# Reading the interface of a minibinder for a nucleoside triphosphate pyrophosphatase

The surface this binder covers takes in one face of a helix, the loop leading into it and a neighbouring strand, and it mixes hydrophobic with charged side chains. It belongs to a nucleoside triphosphate pyrophosphatase from Bacillota, which the 86-residue minibinder meets mainly through its own strands.

Target sequence: MALRIEERIVLASQSPSRKMLLEQAGVSLDVVVSGADETVPADFTPAQTVECLALRKAQAVEPLCPGRAIVAADSVVSIDGMIIGKPADDEAAKATLERLSGKTHRLYTGICLLVRGKTQVFHQMTEVTFYPLTREEIDEYVAMGESTGRAGGYGIEGVGVMLVREIAGDYPNIVGLPVAETLRRLREML

Starting binder sequence: MKKVKGAVKLKKVKTGEEEAFLLQYEDGEFSVVESENRDNIESANAWPSGDNVQVFLKRKDGSADLFEAPLKDVLAMMKSALEEEQ

The predicted pose of the binder on its target:
Amino acid sequence: MALRIEERIVLASQSPSRKMLLEQAGVSLDVVVSGADETVPADFTPAQTVECLALRKAQAVEPLCPGRAIVAADSVVSIDGMIIGKPADDEAAKATLERLSGKTHRLYTGICLLVRGKTQVFHQMTEVTFYPLTREEIDEYVAMGESTGRAGGYGIEGVGVMLVREIAGDYPNIVGLPVAETLRRLREML
Amino acid sequence: MKKVKGAVKLKKVKTGEEEAFLLQYEDGEFSVVESENRDNIESANAWPSGDNVQVFLKRKDGSADLFEAPLKDVLAMMKSALEEEQ
Repeated sequence: MALRIEERIVLASQSPSRKMLLEQAGVSLDVVVSGADETVPADFTPAQTVECLALRKAQAVEPLCPGRAIVAADSVVSIDGMIIGKPADDEAAKATLERLSGKTHRLYTGICLLVRGKTQVFHQMTEVTFYPLTREEIDEYVAMGESTGRAGGYGIEGVGVMLVREIAGDYPNIVGLPVAETLRRLREML
Repeated sequence: MKKVKGAVKLKKVKTGEEEAFLLQYEDGEFSVVESENRDNIESANAWPSGDNVQVFLKRKDGSADLFEAPLKDVLAMMKSALEEEQ
């Protein structure tokens, strides 16, 4: 097959969005996760952060899945040069959306492909610009339940499309994975 | 060419294999070199983590590895280099 990957792939992520993106591209998956150290130096760039964490996730899963091809990923949002953590609750989600309102932020996803002991590590960055948001809009969006556990506190593939004025870069990257580049590079390793 | 004042062996976190070195130069700068594939490194970043220094090494071909060395060995190298300057 010239476009599709026929091999059954391990996804080292519990992200429903990453699973959805890969399955939409016709990939058969097993989801396998393992605890990985999430600590990185405070002076790492967002790109270094997501790449290093993606590598750690893939390596943590590899012993559980000998001989399998593994895809791992990590995503962060940065604004004004600072990484923004995933909101743990609705109040944190509201604060995050207030901070992003009317501004451009950067969404980074780091990817590690691990096949037969060999790795490929890369990232993509997408710029996302929000409309200026009112408190009512933020409260309504958070009340829908899309915010918790997401980088940036929103999901562009859902109602979160209403928050976004424009993007520059890869759309699936915002959803959770730059799936085309990921699979094209994975195909070269298989 | 800068003169190397010290070196510490790095081990791959996953395998324990010693395939790289953390070097300290006379000007106090650090670099990472691999035993076999010189000039293949795109970036290497080192930081203290617990009892170790960890190194995230990314190569020009897109491959990457995590390495580590005991923190005490890195500190001993730094101390020896400083004493030679005096």

Every structure and every effect on binding described here comes from computation rather than experiment. Each variant is made by mutating the baseline, meaning the best binder design up to that point.

## Variant 1

What is the net effect on predicted binding of K58R, S63K and A64L?

A large net loss is predicted. In the baseline, binder K58 forms a salt bridge with target E51, A64 rests against target V121, and S63 only grazes the target strand. The variant cannot be placed reliably, so its contacts are unknown. Leucine may crowd a site suited to alanine, but no mutation is tested alone.

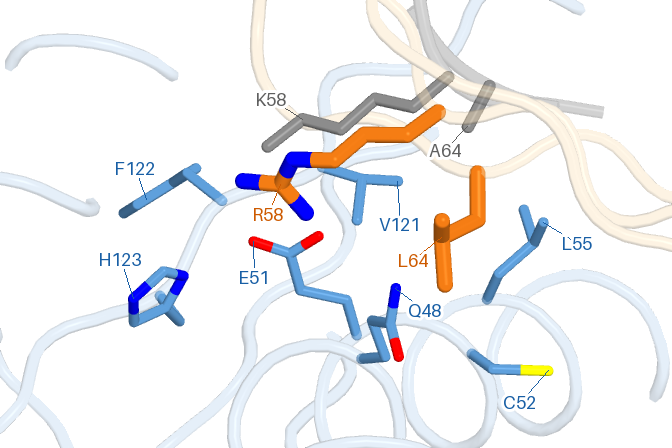
K58R and A64L are laid onto the baseline pose near target E51, L55 and V121, with old side chains in gray, new ones in orange and target residues in blue. These views use one predicted model apiece and draw its polar contacts as dashes; some don't hold up in repeat predictions, and the text doesn't count them.

## Variant 2

Do K14E, W47Y and F56H improve modelled recognition of the target?

No, predicted recognition worsens sharply, and no dependable complex emerges. Binder K14 pairs with target E62, so a glutamate could turn attraction into repulsion. Binder W47 lies against target P41 and F44, and binder F56 against target F44, E51, C52 and L55. More polar rings may suit this largely hydrophobic patch poorly.

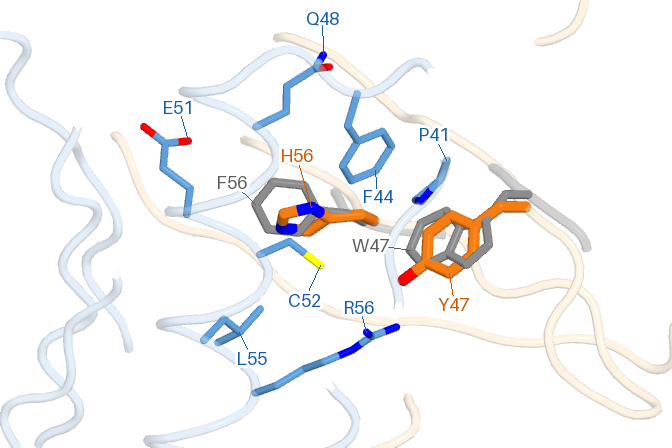
F56H and W47Y are laid onto the baseline pose beside target P41, F44, C52 and L55.

## Variant 3

How would you characterise the impact of F56I, D61S and G62Y on the bound state?

It is predicted to be strongly destabilised, with the binder's position left uncertain. Isoleucine removes the central aromatic ring on strand 5. Binder D61 and G62 hydrogen-bond through their backbones to target Q120 and V121 respectively, and replacing the flexible glycine might distort that stretch.

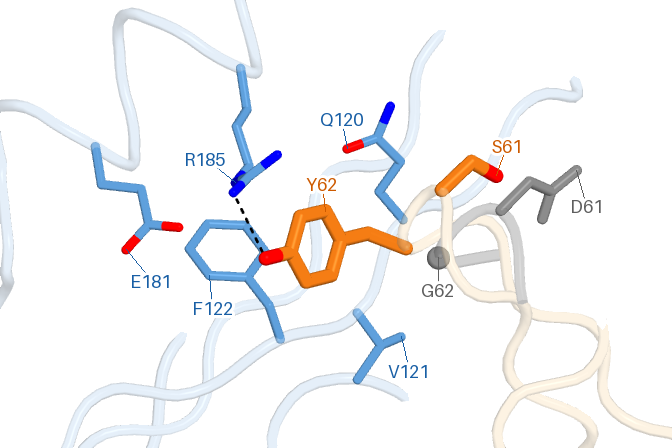
G62Y and D61S are shown with target Q120, V121 and F122.

## Variant 4

Would a variant with S63H and L66Y be preferred over the baseline for engaging the target?

No, the baseline is expected to bind better. On binder strand 6, S63 has little contact to lose, whereas L66 leans on target L55 and R56. Tyrosine may be too bulky there, though the variant gives no trustworthy structure in which to check.

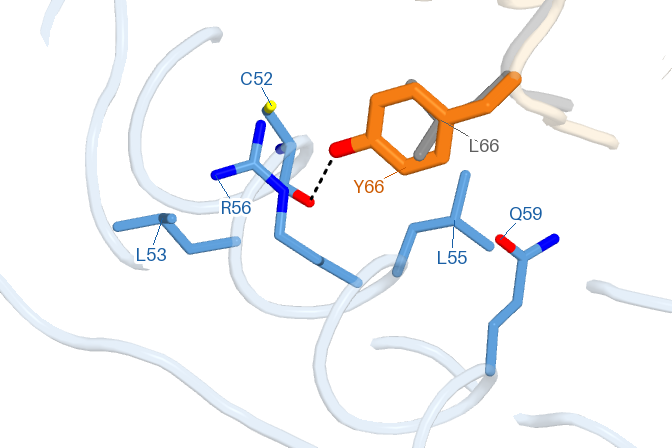
L66Y is shown with target L55, R56 and Q59.

## Variant 5

What is the net effect on predicted binding when the baseline acquires K14R and W47F?

A net gain is predicted, and both mutations are carried forward. In its loop, binder R14 keeps the salt bridge to target E62. On strand 4, F47 retains tryptophan's contacts with target P41 and F44 and here also reaches target R56. The smaller ring may fit more neatly, but either mutation could account for the gain.

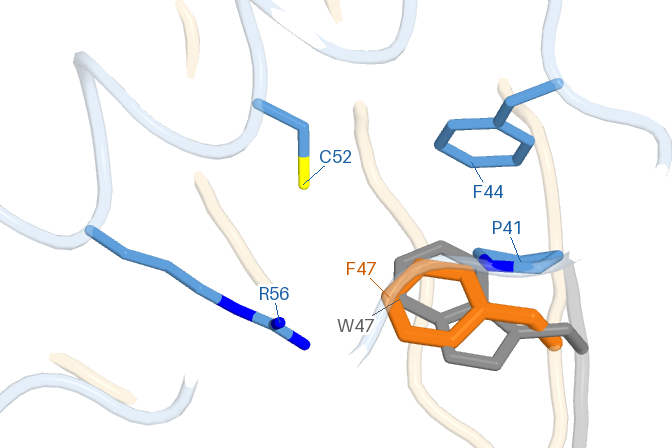
W47F is shown with target P41, F44, C52 and R56.

## Variant 6

Do F47I and A64I confer better recognition in the model?

No, recognition is predicted to be far worse, and the new contacts cannot be established. Isoleucine at 47 lacks the flat face that phenylalanine offers target P41 and F44. At 64, a branched side chain might obstruct the close approach that lets the binder backbone hydrogen-bond to target T119.

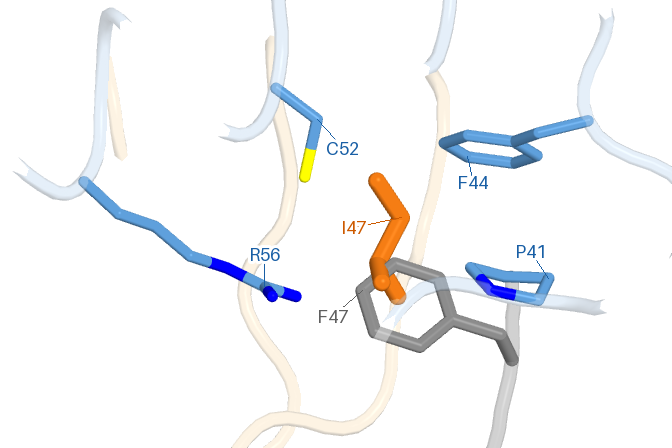
F47I appears beside target P41 and F44.

## Variant 7

How do S49W and F56T affect the bound state?

The modelled bound state is greatly destabilised, with no clear binding geometry. Binder S49, on strand 4, only brushes target D37 and R56, and tryptophan adds considerable bulk at this polar spot. Meanwhile, a small, polar threonine probably cannot cover the helix face as binder F56 does.

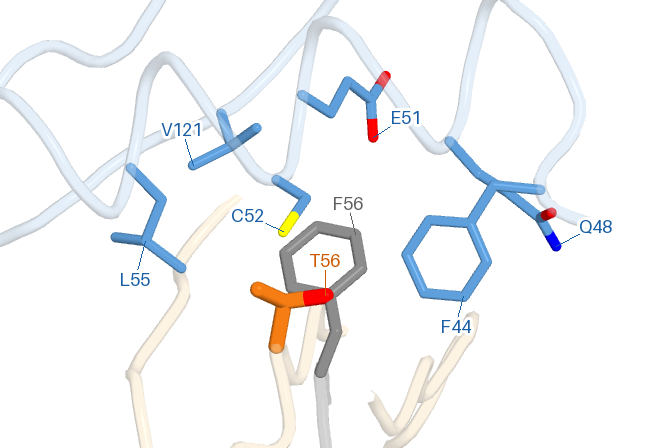
F56T is shown with target F44, E51, C52 and L55.

## Variant 8

Would N45H, F47Y and A64S together be preferred over the baseline?

No, the baseline is predicted to bind far better. Binder N45, on strand 4, touches target F44 and hydrogen-bonds to target Q48, an arrangement histidine may not reproduce. The other mutations add hydroxyl groups at hydrophobic contacts, where shedding water could be costly. Without a reliable placement, these remain inferences.

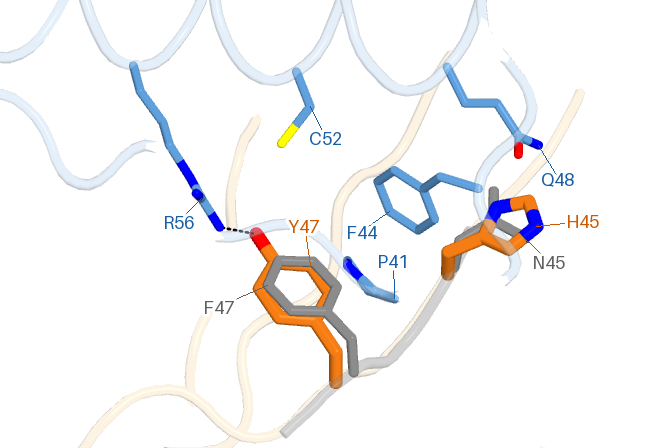
F47Y and N45H are shown with target P41, F44 and Q48.

## Variant 9

What net change in computed binding follows from K58R and D61L?

The computed result is a large loss, and the variant's pose is unresolved. Binder K58 reaches both target E51 and the backbone of target V121. Arginine keeps the charge but may not match that geometry, while leucine at 61 could unsettle the loop that meets target Q120.

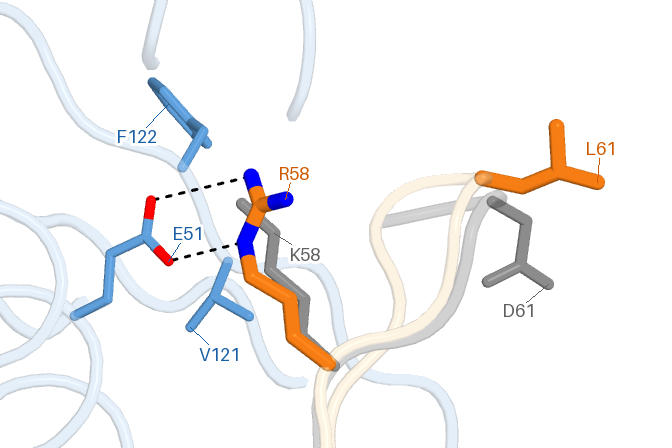
K58R and D61L are shown with target E51, V121 and F122.

## Variant 10

Do Q54W and A64L improve predicted recognition?

No, predicted recognition falls steeply, leaving no credible docked structure. Binder Q54, on strand 5, hydrogen-bonds to target R56, and tryptophan has no comparable acceptor. A64L again accompanies a loss, which is consistent with limited room beside target V121 without proving it.

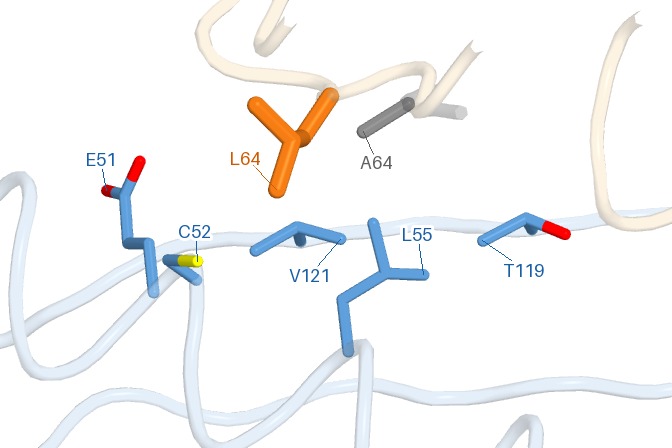
A64L is shown with target L55, T119 and V121.

## Variant 11

How would you describe the impact of F56L and L66A on the bound state?

Strong destabilisation is predicted, and where the binder would sit is unclear. Both positions stay hydrophobic but shrink, plausibly leaving gaps against the target helix, where binder F56 covers C52 and L55 and binder L66 meets R56. Shape seems to matter as well as hydrophobicity.

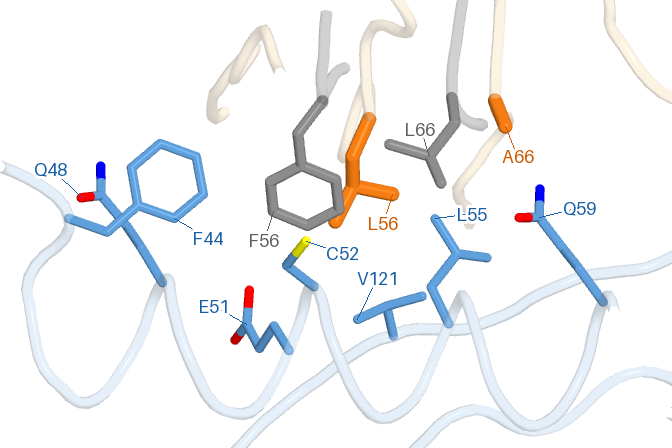
F56L and L66A are shown with target F44, C52, L55 and Q59.

## Variant 12

Would a variant with S49N and Q54E be preferred for engaging the target?

Yes, it is predicted to bind better and becomes the baseline. Binder N49 hydrogen-bonds to target D37, which serine hardly reaches, and E54 turns a hydrogen bond with target R56 into a salt bridge. Together these polar gains appear to outweigh the loss of binder F47's contact with that arginine.

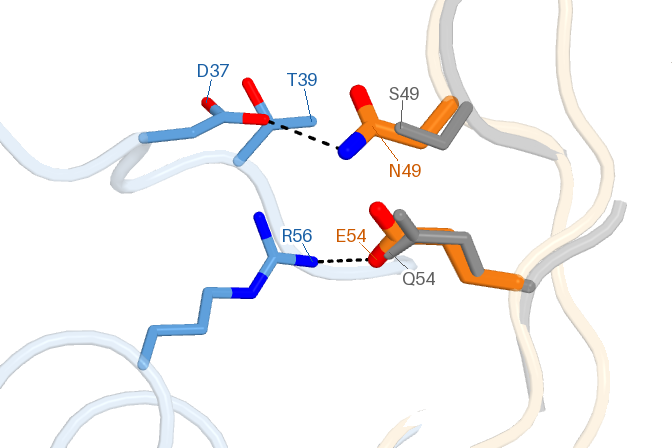
S49N and Q54E are shown with target D37, T39 and R56.

## Variant 13

What is the net effect of K12R and A46P on modelled binding?

Essentially no net effect is predicted, so neither mutation is kept. Binder positions 12, on strand 1, and 46, on strand 4, make no lasting contact with the target before or after. Proline often disrupts strands, yet this pair carries no evident penalty.

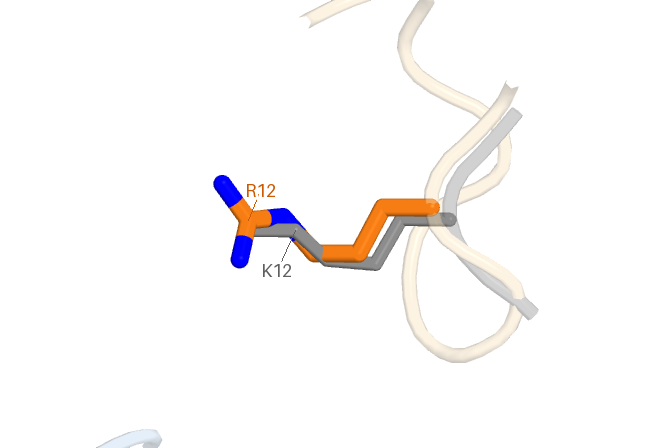
K12R is shown with no target residue close enough to draw.

## Variant 14

Do A7S, K79E and S80E confer improved recognition in the model?

Yes, predicted recognition improves, and all three join the baseline. Binder position 7 lies on strand 1, and 79 and 80 lie in the helix. None touches the target consistently in either design, so the contacts do not explain the gain.

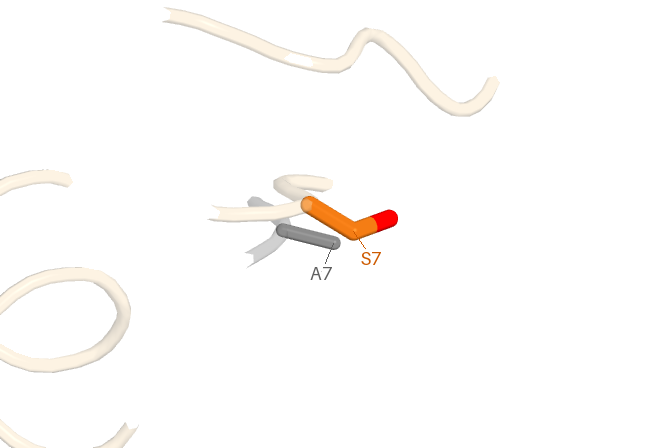
A7S is shown with no target residue within drawing range.

## Variant 15

What do E54D, S63E and L66Q do to the bound state?

They are predicted to destabilise it. Binder D54 keeps the salt bridge to target R56, and E63 only skims the target strand. Binder Q66 hydrogen-bonds to target R56 but gives up leucine's packing against that residue and target L55, a trade that may explain the decline.

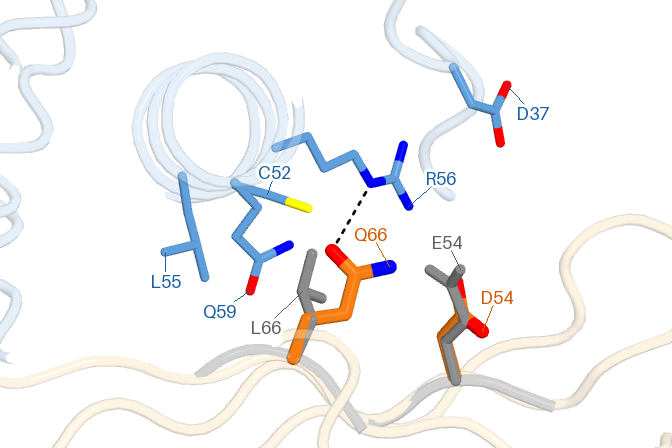
L66Q and E54D are shown with target D37, L55 and R56.

## Variant 16

Would a variant carrying G62H and L66D be preferred over the baseline?

No, the baseline is expected to bind far better. Binder H62 keeps the backbone hydrogen bond to target V121 and adds contact with target Q120, but binder D61 loses its own bond to that glutamine. Binder D66 engages target Q59 instead of L55 and R56. The new contacts apparently fail to make up for those lost.

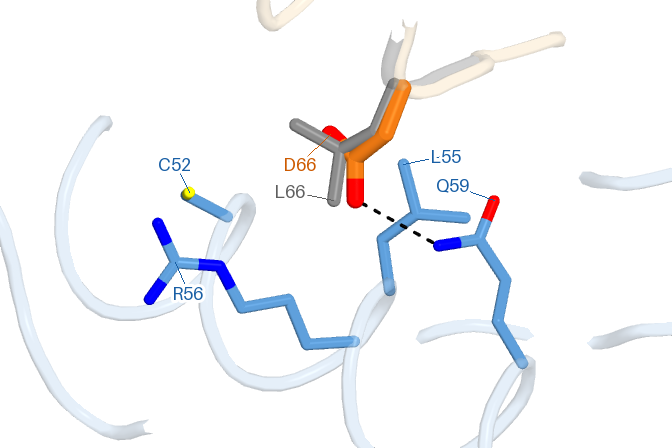
L66D is shown with target L55, R56 and Q59.

## Variant 17

What is the net effect on predicted binding of F47W, E54V and K58H?

A large net loss is predicted. Binder W47 adds contact with target C52, but V54 scarcely reaches target R56, and H58 offers target E51 a hydrogen bond in place of a salt bridge. Binder N49 also loses its packing against target T39. Since the starting design accommodates tryptophan, the lost charge pairs are the likelier cause.

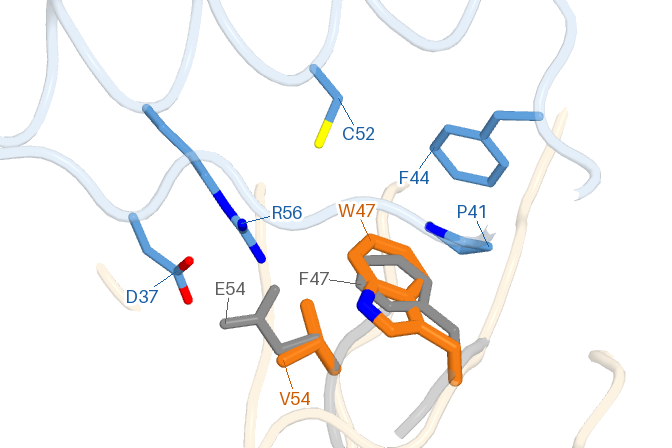
F47W and E54V are shown with target P41, F44, C52 and R56.

## Variant 18

Do E54L and F56Y improve computed recognition of the target?

No, computed recognition is much worse. Binder Y56 keeps phenylalanine's contacts and adds a hydrogen bond to target E51, but L54 forfeits the salt bridge to target R56. Elsewhere, binder F47 gains target C52, binder N49 trades packing against target T39 for a hydrogen bond to target R56, and binder R14 loses target Q59. The missing salt bridge is a plausible cause, although tyrosine's own effect is not isolated.

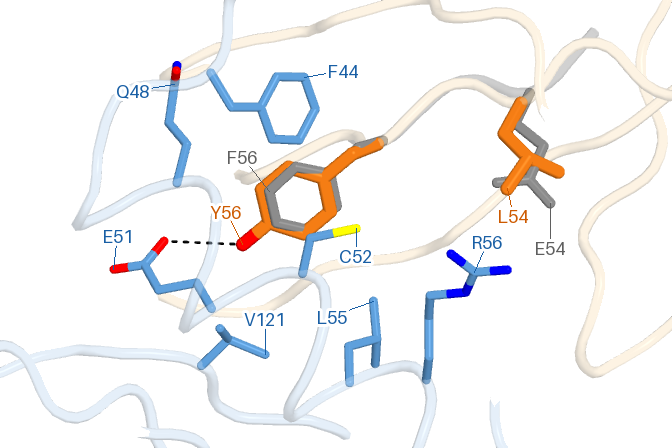
F56Y and E54L are shown with target F44, E51, L55 and R56.

## The final design

The best design is variant 14, which is predicted to bind far better than the start. It carries A7S, K14R, W47F, S49N, Q54E, K79E and S80E.

Final binder sequence: MKKVKGSVKLKKVRTGEEEAFLLQYEDGEFSVVESENRDNIESANAFPNGDNVEVFLKRKDGSADLFEAPLKDVLAMMEEALEEEQ

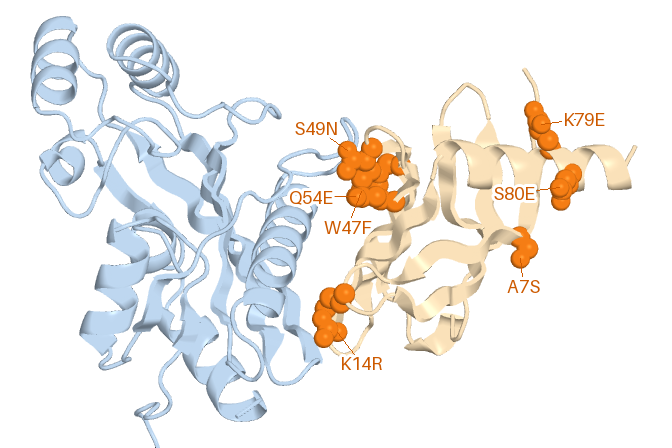
The whole final complex is shown with the target in pale blue, the binder in pale orange and the side chains that differ from the start as orange spheres.

## What this target wants from a binder

The predictions favour a hydrophobic centre: binder F56 over target F44, C52 and L55, binder F47 against target P41 and F44, and binder L66 beside target L55 and R56.

Around it they favour complementary charges, with binder E54, K58 and R14 facing target R56, E51 and E62 respectively. In the final model, R14 also touches target Q59 and hydrogen-bonds to the backbone of target G117. The amides of binder N45 and N49 supply hydrogen bonds to target Q48 and D37. Along the target strand from T119 to V121, binder D61, G62 and A64 bond through their backbones, and small residues appear best at 62 and 64.

The predictions argue against removing the salt bridges, replacing the phenylalanine at 56, making 66 polar or adding bulk beside the target strand. Because every variant combines mutations, these preferences are inferred from recurring patterns rather than established residue by residue.